# Mutating a nanobody against a GFA family protein

The target is a GFA family protein from Alphaproteobacteria.

Target sequence: MTSEITGGCLCGGVRYRASGTPLNSRICHCRQCQKAVGAAFNARILFPADQVHLEGRHKTRHSSSDLLRGFCPDCGTSVFTHRLSSDWISVTAGSLDRP

Starting nanobody, numbered sequentially like the target: QVQLVESGGGSVQAGGSLRLSCAASGNTSSIKIMGWFRQGPGKEREGVASIMTGANIIYYTDSVKGRFTISQDNAKNTIYLQMNSLKPEDTAMYFCAGAVSYEGEWGRIKPYNYWGRGTQVTVSS

In silico complex, binder last:
């Protein structure tokens, strides 16, 4: 059986699965992360982009030219960040099914 | 400039399957999101499925979730829509579309800059 990490937004409208071993996990205190998640820090898990499958009605917005953030427009949950130049995707730890 | 060409449409009985293809040509590196839209008789055009180029970040409208699958072949600059368990209400002109920005609410028409001419799908009962 393949090991998978799963998660999604509060309302269930956005869901993801990530296979394989995460690249790392981080806690970020930068101001963009604080504002993006509305908290003192953003705890996140990084994966290569090709190991993440995400579906749902979501909205995306740049927080910099290289960073794209995804969130659910219905419930507001901040779900992912995609660093375009390095081709990895992080998911917010708060959106995991099993944090 | 980018051109989008759909293929694979046709007529099928309810419960059947069809696979649509959309090939992009021209300045294809500018395309960040590709998607499928449809317009049925007397209806407004609606988003069906979309995918970020080079990633598995995907949208499906609720009425097709679990029946339709979007996929991409980046080497051929082509997206596909596998349509299973077709219903008469899926009858529509299906359009391929491409957006030059990663930003937006997925499924909306406004972010898409390029459009194909469409391919007809007809599902008879």
């Amino acid at each position: 059986m393949t090991s998978e990490i799963t998660g999604g937004c509060l309302c269930g409208g956005v869901r993801y699965r990530a296979s394989g071993t995460p690249l790392n996990s981080r806690i970020c205190h930068c101001r963009q992360c604080q504002k993006a998640v509305g908290a003192a820090f953003n705890a996140r898990i990084l994966f290569p982009a090709d190991q993440v499958h995400l579906e749902g009605r979501h909205k995306t917005r740049h927080s910099s030219s290289d960073l794209l953030r995804g969130f659910c427009p219905d419930c507001g949950t901040s779900v992912f960040t995609h660093r375009l130049s390095s081709d990895w995707i992080s998911v917010t730890a708060g959106s995991l099914d099993r944090p | 400039q980018v051109q989008l060409v759909e293929s694979g449409g046709g007529s099928v009985q309810a419960g059947g399957s069809l696979r649509l293809s959309c090939a992009a040509s021209g300045n294809t590196s500018s395309i960040k999101i590709m998607g499928w839209f449809r317009q049925g008789p007397g209806k407004e055009r609606e988003g069906v499925a979309s995918i970020m180029t080079g990633a598995n970040i995907i949208y499906y409208t609720d009425s097709v979730k679990g029946r339709f699958t979007i996929s991409q072949d980046n080497a051929k600059n082509t997206i596909y829509l596998q349509m299973n368990s077709l219903k008469p209400e899926d009858t529509a002109m299906y359009f391929c579309a491409g957006a030059v920005s990663y930003e937006g609410e997925w499924g909306r028409i406004k972010p898409y800059n390029y459009w194909g001419r469409g391919t007809q799908v007809t599902v008879s009962s």

All structures and binding effects here are model predictions, and experiments might show otherwise.

## Trial 1: tyrosine 102 to leucine, glutamate 105 to aspartate

In the nanobody's CDR3 loop, Tyr102 packs against target Leu68 and Leu84 and hydrogen-bonds through its backbone to Thr60. Glu105 forms a salt bridge with target Arg57 and touches Lys59 and Pro73. What happens when both shrink?

Result: The variant is predicted to bind more weakly. Leu102 keeps tyrosine's contacts, while Asp105 touches only target Lys59. Other bonds form and break elsewhere, leaving no clear cause. The starting nanobody remains the working design, which changes only when a trial improves on it.

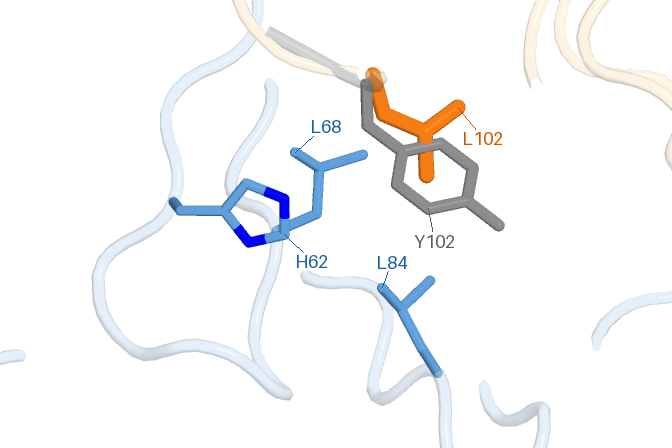
Tyrosine 102 to leucine near target His62, Leu68 and Leu84, with the old side chain gray, the new one orange and target residues blue. Each close-up shows one of several predicted models, with close polar atoms joined by dashes; a bond that most other predictions lack is treated as absent in the text.

## Trial 2: serine 30 to isoleucine, tyrosine 102 to leucine

Ser30, in CDR1, has no steady target contact. How does its mutation combine with leucine in place of Tyr102, against target Leu68 and Leu84?

Result: Predicted binding is about the same. Ile30 makes no steady contact either, and Leu102 touches both target leucines, suggesting that this greasy patch does not require an aromatic ring.

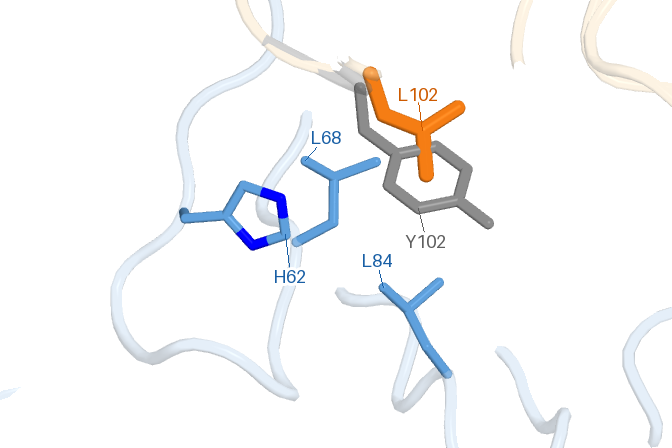
Tyrosine 102 to leucine beside target His62, Leu68 and Leu84.

## Trial 3: tyrosine 102 to proline, glycine 104 to aspartate

Tyr102 and Gly104 both use their backbones to hydrogen-bond with target Thr60. What do proline and aspartate do here?

Result: The pair is predicted to diminish binding sharply, and no reliable bound structure emerges. Proline restricts the backbone and aspartate adds bulk, so either could disturb the loop's fit.

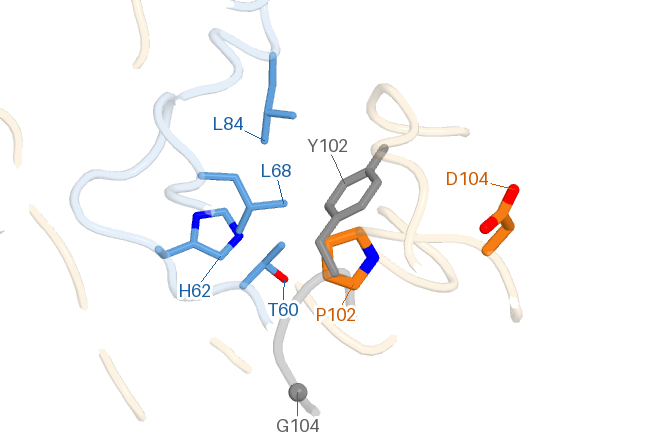
Tyrosine 102 to proline and glycine 104 to aspartate near target Thr60, His62, Leu68 and Leu84.

## Trial 4: tyrosine 102 to serine, glutamate 103 to serine

Next to Tyr102 and its leucine patch, Glu103 lies against target Arg61 and His62, bonding to the latter's backbone. How do two small polar residues compare?

Result: They are expected to hurt. Both serines hydrogen-bond to target His62, but packing with Leu84, Arg61 and His62 disappears. The added bond probably cannot repay that loss.

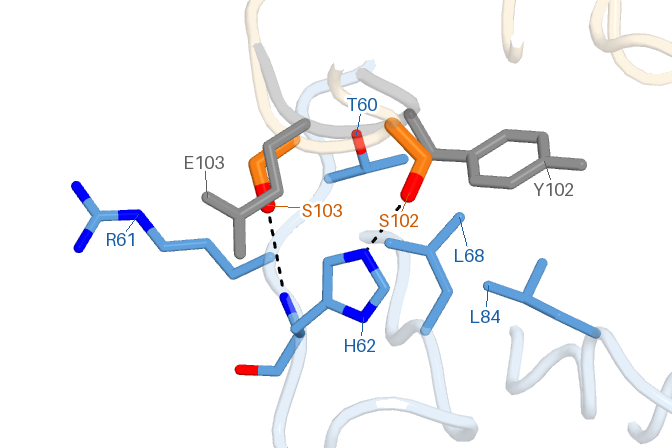
Tyrosine 102 to serine and glutamate 103 to serine near target Arg61, His62, Leu68 and Leu84.

## Trial 5: glutamate 105 to aspartate, proline 111 to lysine

Glu105 reaches target Arg57, Lys59 and Pro73, whereas Pro111, also in CDR3, has no steady partner. What follows from changing both?

Result: This variant is predicted to bind more tightly and becomes the working design. Asp105 touches only target Lys59, and Lys111 makes no steady contact. Nanobody Tyr60 gains a backbone bond to target Gly56, but Trp106 loses one to target His58. The contacts do not explain the gain, and neither mutation can be credited alone.

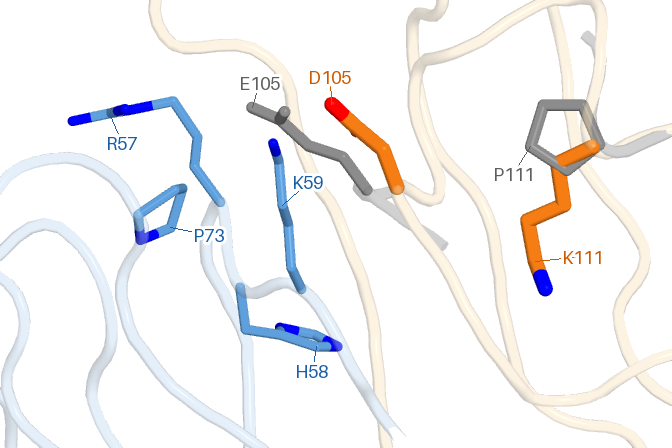
Glutamate 105 to aspartate and proline 111 to lysine, with target Arg57, His58, Lys59 and Pro73.

## Trial 6: isoleucine 57 to asparagine, tryptophan 106 to asparagine

Ile57, in CDR2, rests on target Phe80 and Ile89. Trp106, in CDR3, packs against target His58 and Thr60 and hydrogen-bonds to Thr60. What does asparagine do at both sites?

Result: Far weaker binding is predicted, with no dependable pose. Asparagine probably replaces too little of the nonpolar surface these residues bury.

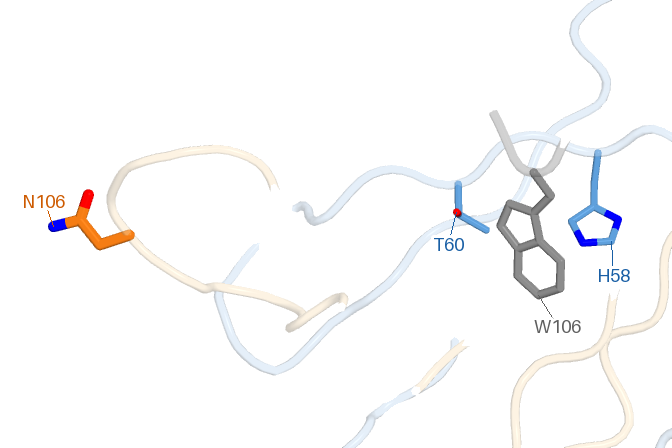
Tryptophan 106 to asparagine, overlaid on the earlier design's pose, beside target His58 and Thr60.

## Trial 7: asparagine 56 to leucine, isoleucine 57 to proline

Asn56, in CDR2, touches target His53 and pairs backbones with Leu54, while Ile57 meets target Phe80 and Ile89. How does this stretch respond?

Result: The mutations are expected to hurt badly, and the complex cannot be placed with confidence. Proline may distort the segment that pairs with the target's strand, though leucine's share is unknown.

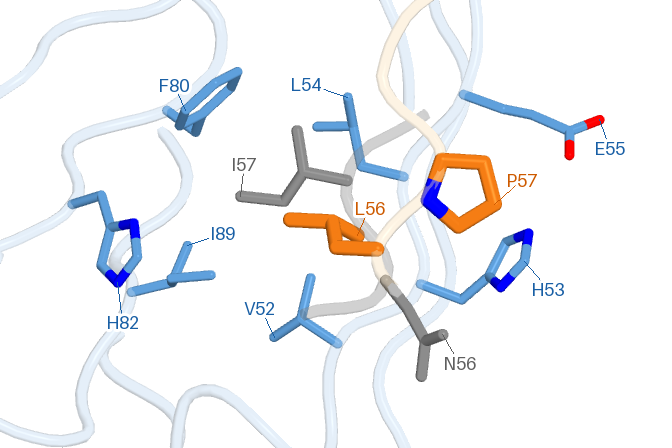
Asparagine 56 to leucine and isoleucine 57 to proline, overlaid on the earlier design's pose, near target His53, Leu54, Phe80 and Ile89.

## Trial 8: isoleucine 57 to valine, tyrosine 102 to valine

Ile57 covers target Phe80 and Ile89, and Tyr102 covers target Leu68 and Leu84. How does a smaller hydrophobic residue serve?

Result: The design is predicted to bind much more weakly and has no convincing pose. Valine may be too short for one or both patches.

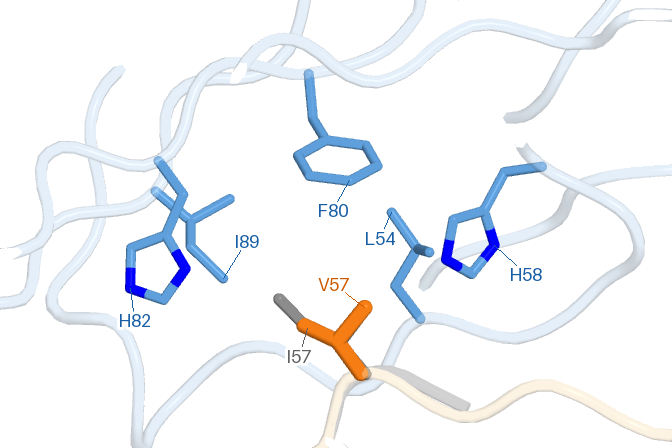
Isoleucine 57 to valine among target Leu54, His58, Phe80, His82 and Ile89.

## Trial 9: methionine 52 to leucine, isoleucine 57 to valine

Met52, in CDR2, only grazes target Leu68 and His82, near Ile57's contact with Phe80 and Ile89. What do two conservative mutations bring?

Result: They are predicted to diminish binding greatly, again leaving the pose unresolved. Val57 is shared with trial 8, hinting that one methyl group matters, although neither trial isolates it.

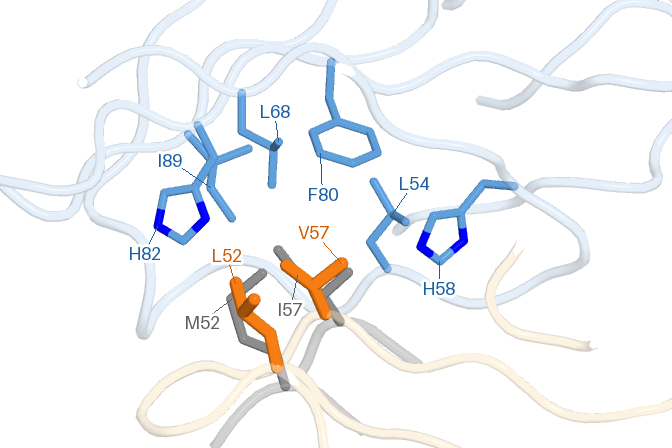
Methionine 52 to leucine and isoleucine 57 to valine near target Leu68, Phe80, His82 and Ile89.

## Trial 10: asparagine 56 to valine, glycine 104 to alanine

Asn56 touches target His53 and bonds to Leu54's backbone; Gly104 makes backbone bonds to target Thr60. What is the effect of these nonpolar replacements?

Result: The pair is expected to hurt considerably. Val56 preserves asparagine's contacts, but Ala104 loses steady contact, and nanobody Trp106 no longer bonds to target Thr60. Position 104 is the likelier cause, perhaps because a side chain alters the loop's close approach.

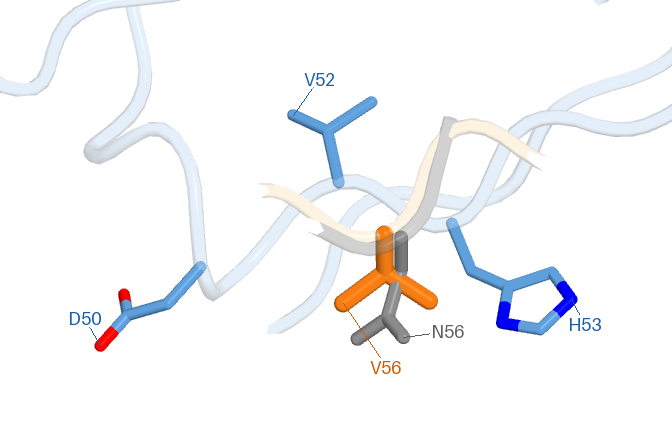
Asparagine 56 to valine beside target Asp50, Val52 and His53.

## Trial 11: isoleucine 58 to leucine, glycine 104 to aspartate

Ile58, in CDR2, pairs its backbone with target Leu54 and Gly56 and packs against Glu55. Gly104 bonds to target Thr60. What happens when both backbone partners change?

Result: Much weaker binding is predicted, without a trustworthy pose. Leucine favors strand geometry less than isoleucine does, which may compound the loss of glycine.

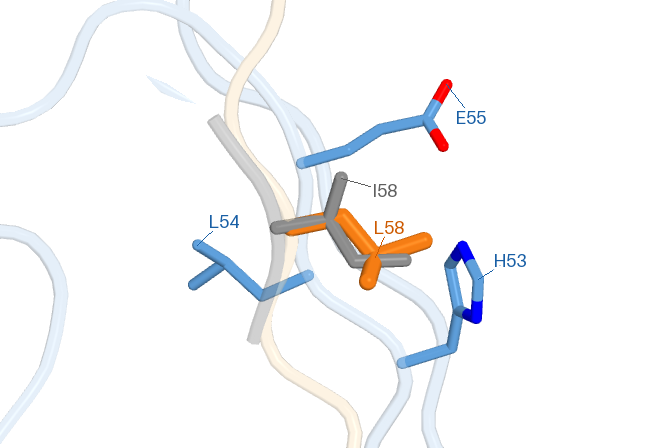
Isoleucine 58 to leucine, overlaid on the earlier design's pose, beside target His53, Leu54 and Glu55.

## Trial 12: valine 100 to glutamate, tyrosine 102 to threonine

Val100, in CDR3, has no steady target contact, while Tyr102 spans target Leu68 and Leu84. How do polar replacements fare?

Result: This combination is predicted to diminish binding. Glu100 finds no partner. Like serine earlier, Thr102 bonds to target His62 but loses Leu84, suggesting that reaching both leucines is worth more.

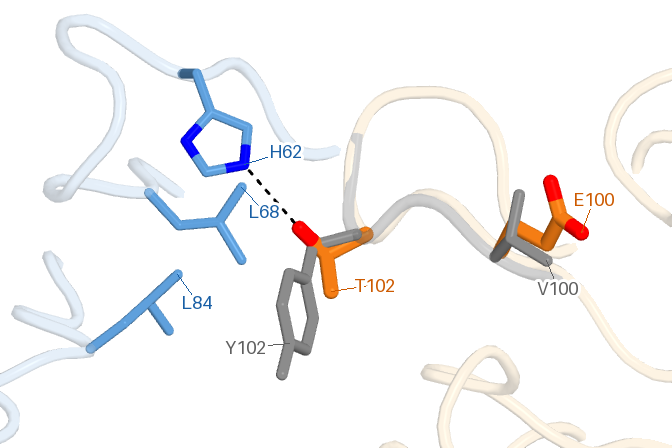
Valine 100 to glutamate and tyrosine 102 to threonine, with target His62, Leu68 and Leu84.

## Trial 13: serine 30 to isoleucine, alanine 55 to valine

Neither Ser30 in CDR1 nor Ala55 in CDR2 steadily touches the target. What does added hydrophobic bulk do?

Result: It is predicted to boost binding, and both mutations join the working design. Val55 brushes target Ala49 and His82, while Ile30 has no steady contact. Valine may fill space at the interface's edge, but the contact is light and its contribution is not isolated.

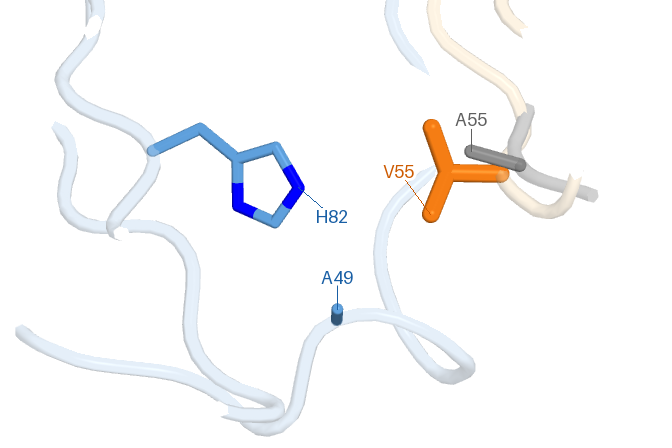
Alanine 55 to valine beside target Ala49 and His82.

## Trial 14: glutamate 103 to glycine, glycine 104 to aspartate

Glu103 contacts target Arg61 and His62, and Gly104 bonds to Thr60. What if the acid and the glycine trade places?

Result: The variant is predicted to bind more weakly. Gly103 only skims target Thr60 and Leu68, and Asp104 keeps just the backbone-to-backbone bond with Thr60. The new glycine may help accommodate aspartate, but gives up glutamate's contacts.

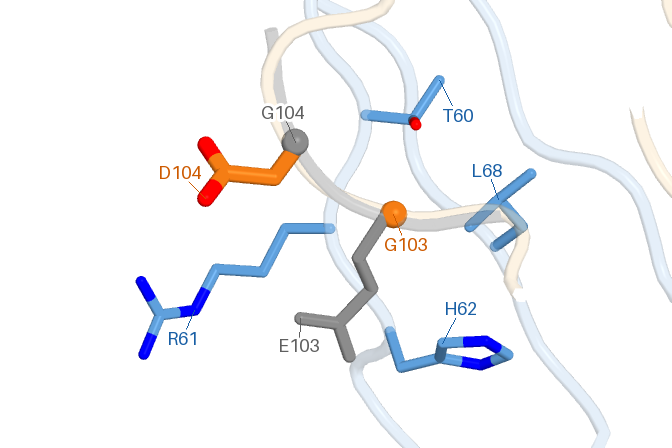
Glutamate 103 to glycine and glycine 104 to aspartate near target Thr60, Arg61, His62 and Leu68.

## Trial 15: isoleucine 57 to methionine, glycine 104 to asparagine

Ile57 now touches target His58, Phe80 and Ile89, while Gly104 bonds to Thr60. How do larger or longer residues fit?

Result: They are expected to hurt severely. Met57 loses target His58. Asn104 bonds to target His58, Thr60 and Arg61, yet glycine's backbone pairing disappears, as does the bond from nanobody Trp106 to target Thr60. The new bonds probably come at the expense of the loop's original fit.

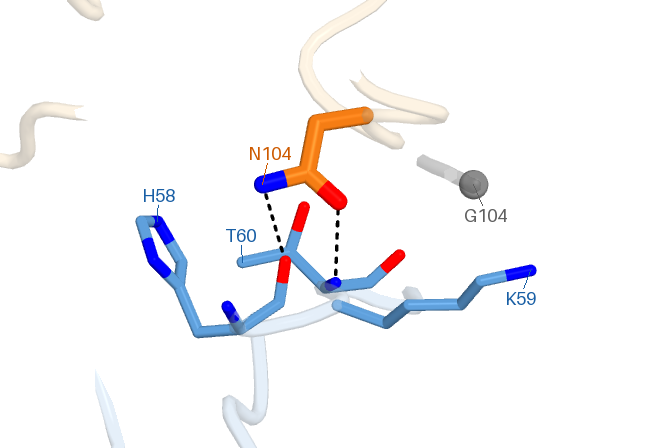
Glycine 104 to asparagine beside target His58, Lys59 and Thr60.

## Trial 16: valine 100 to lysine, tyrosine 102 to leucine

Val100 has no steady partner, and Tyr102 lies on target Leu68 and Leu84. What does a positive charge do alongside leucine?

Result: Little change in binding is predicted. Lys100 makes no steady contact, and Leu102 again reaches both target leucines, apparently standing in adequately for tyrosine.

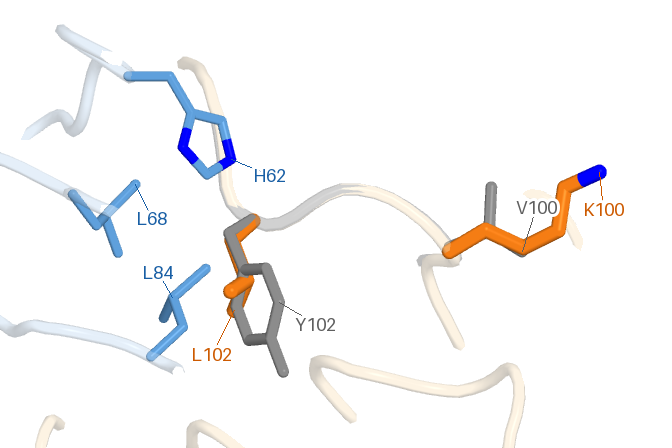
Valine 100 to lysine and tyrosine 102 to leucine, with target His62, Leu68 and Leu84.

## Trial 17: tyrosine 102 to leucine, tyrosine 112 to phenylalanine

Tyr102 meets target Leu68 and Leu84, whereas Tyr112, in CDR3, has no steady contact. What comes of replacing both tyrosines?

Result: The pair is expected neither to help nor to hurt. Leu102 retains tyrosine's contacts and Phe112 gains none. A salt bridge from nanobody Asp105 to target Lys59 disappears, suggesting that it is not decisive.

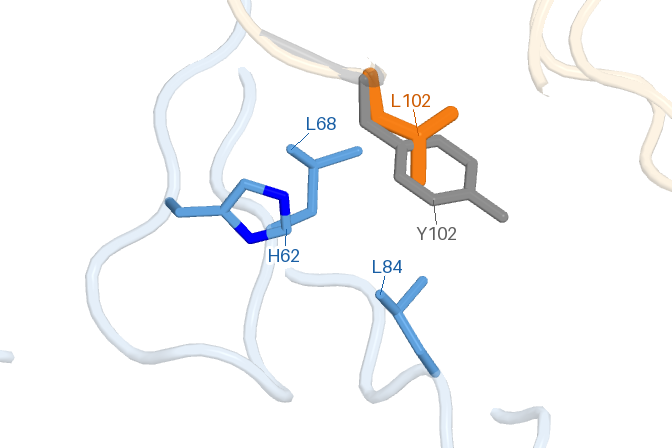
Tyrosine 102 to leucine against target His62, Leu68 and Leu84.

## Trial 18: isoleucine 58 to threonine, tyrosine 59 to valine

Ile58 pairs with target Leu54 and Gly56 and rests on Glu55; Tyr59, also in CDR2, packs against target Arg57. How do smaller strand-forming residues perform?

Result: The variant is predicted to bind far more weakly, and its pose is uncertain. Both replacements suit strands, so lost side-chain packing is a plausible cause.

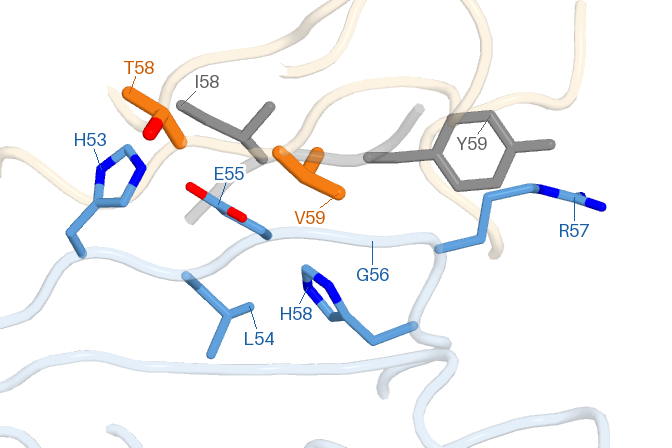
Isoleucine 58 to threonine and tyrosine 59 to valine along target His53 through His58.

## What this target wants from a binder

The best design comes from trial 13 and carries serine 30 to isoleucine, alanine 55 to valine, glutamate 105 to aspartate and proline 111 to lysine. It is predicted to bind much more tightly than the starting nanobody, with moderate confidence in the modelled interface.

Final sequence: QVQLVESGGGSVQAGGSLRLSCAASGNTSIIKIMGWFRQGPGKEREGVASIMTGVNIIYYTDSVKGRFTISQDNAKNTIYLQMNSLKPEDTAMYFCAGAVSYEGDWGRIKKYNYWGRGTQVTVSS

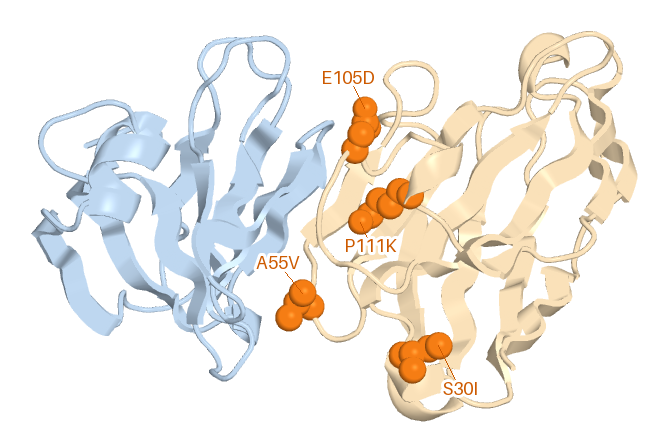
The final complex, with the target pale blue, the nanobody pale orange and side chains that differ from the start as orange spheres.

The predictions favor preserving two sets of backbone bonds: nanobody Asn56, Ile58 and Tyr60 with target Leu54 and Gly56, and nanobody Tyr102 and Gly104 with target Thr60. Around these, they favor isoleucine at 57 against target Phe80 and Ile89, isoleucine at 58 against Glu55, an aromatic ring at 59 against Arg57, and tryptophan at 106 against His58 and Thr60. Position 102 appears to need tyrosine or leucine to span target Leu68 and Leu84, and position 104 does best as glycine. The modelled complex also places acidic nanobody residues Asp62, Glu103 and Asp105 beside target Arg57, Arg61 and Lys59, respectively.

The predictions disfavor proline at 57 or 102, small polar residues on the hydrophobic patches, and any of the tested side chains at 104. Because mutations come in pairs, these individual preferences remain inferences. Both predicted gains leave the central residues intact and change positions at or beyond the interface's edge.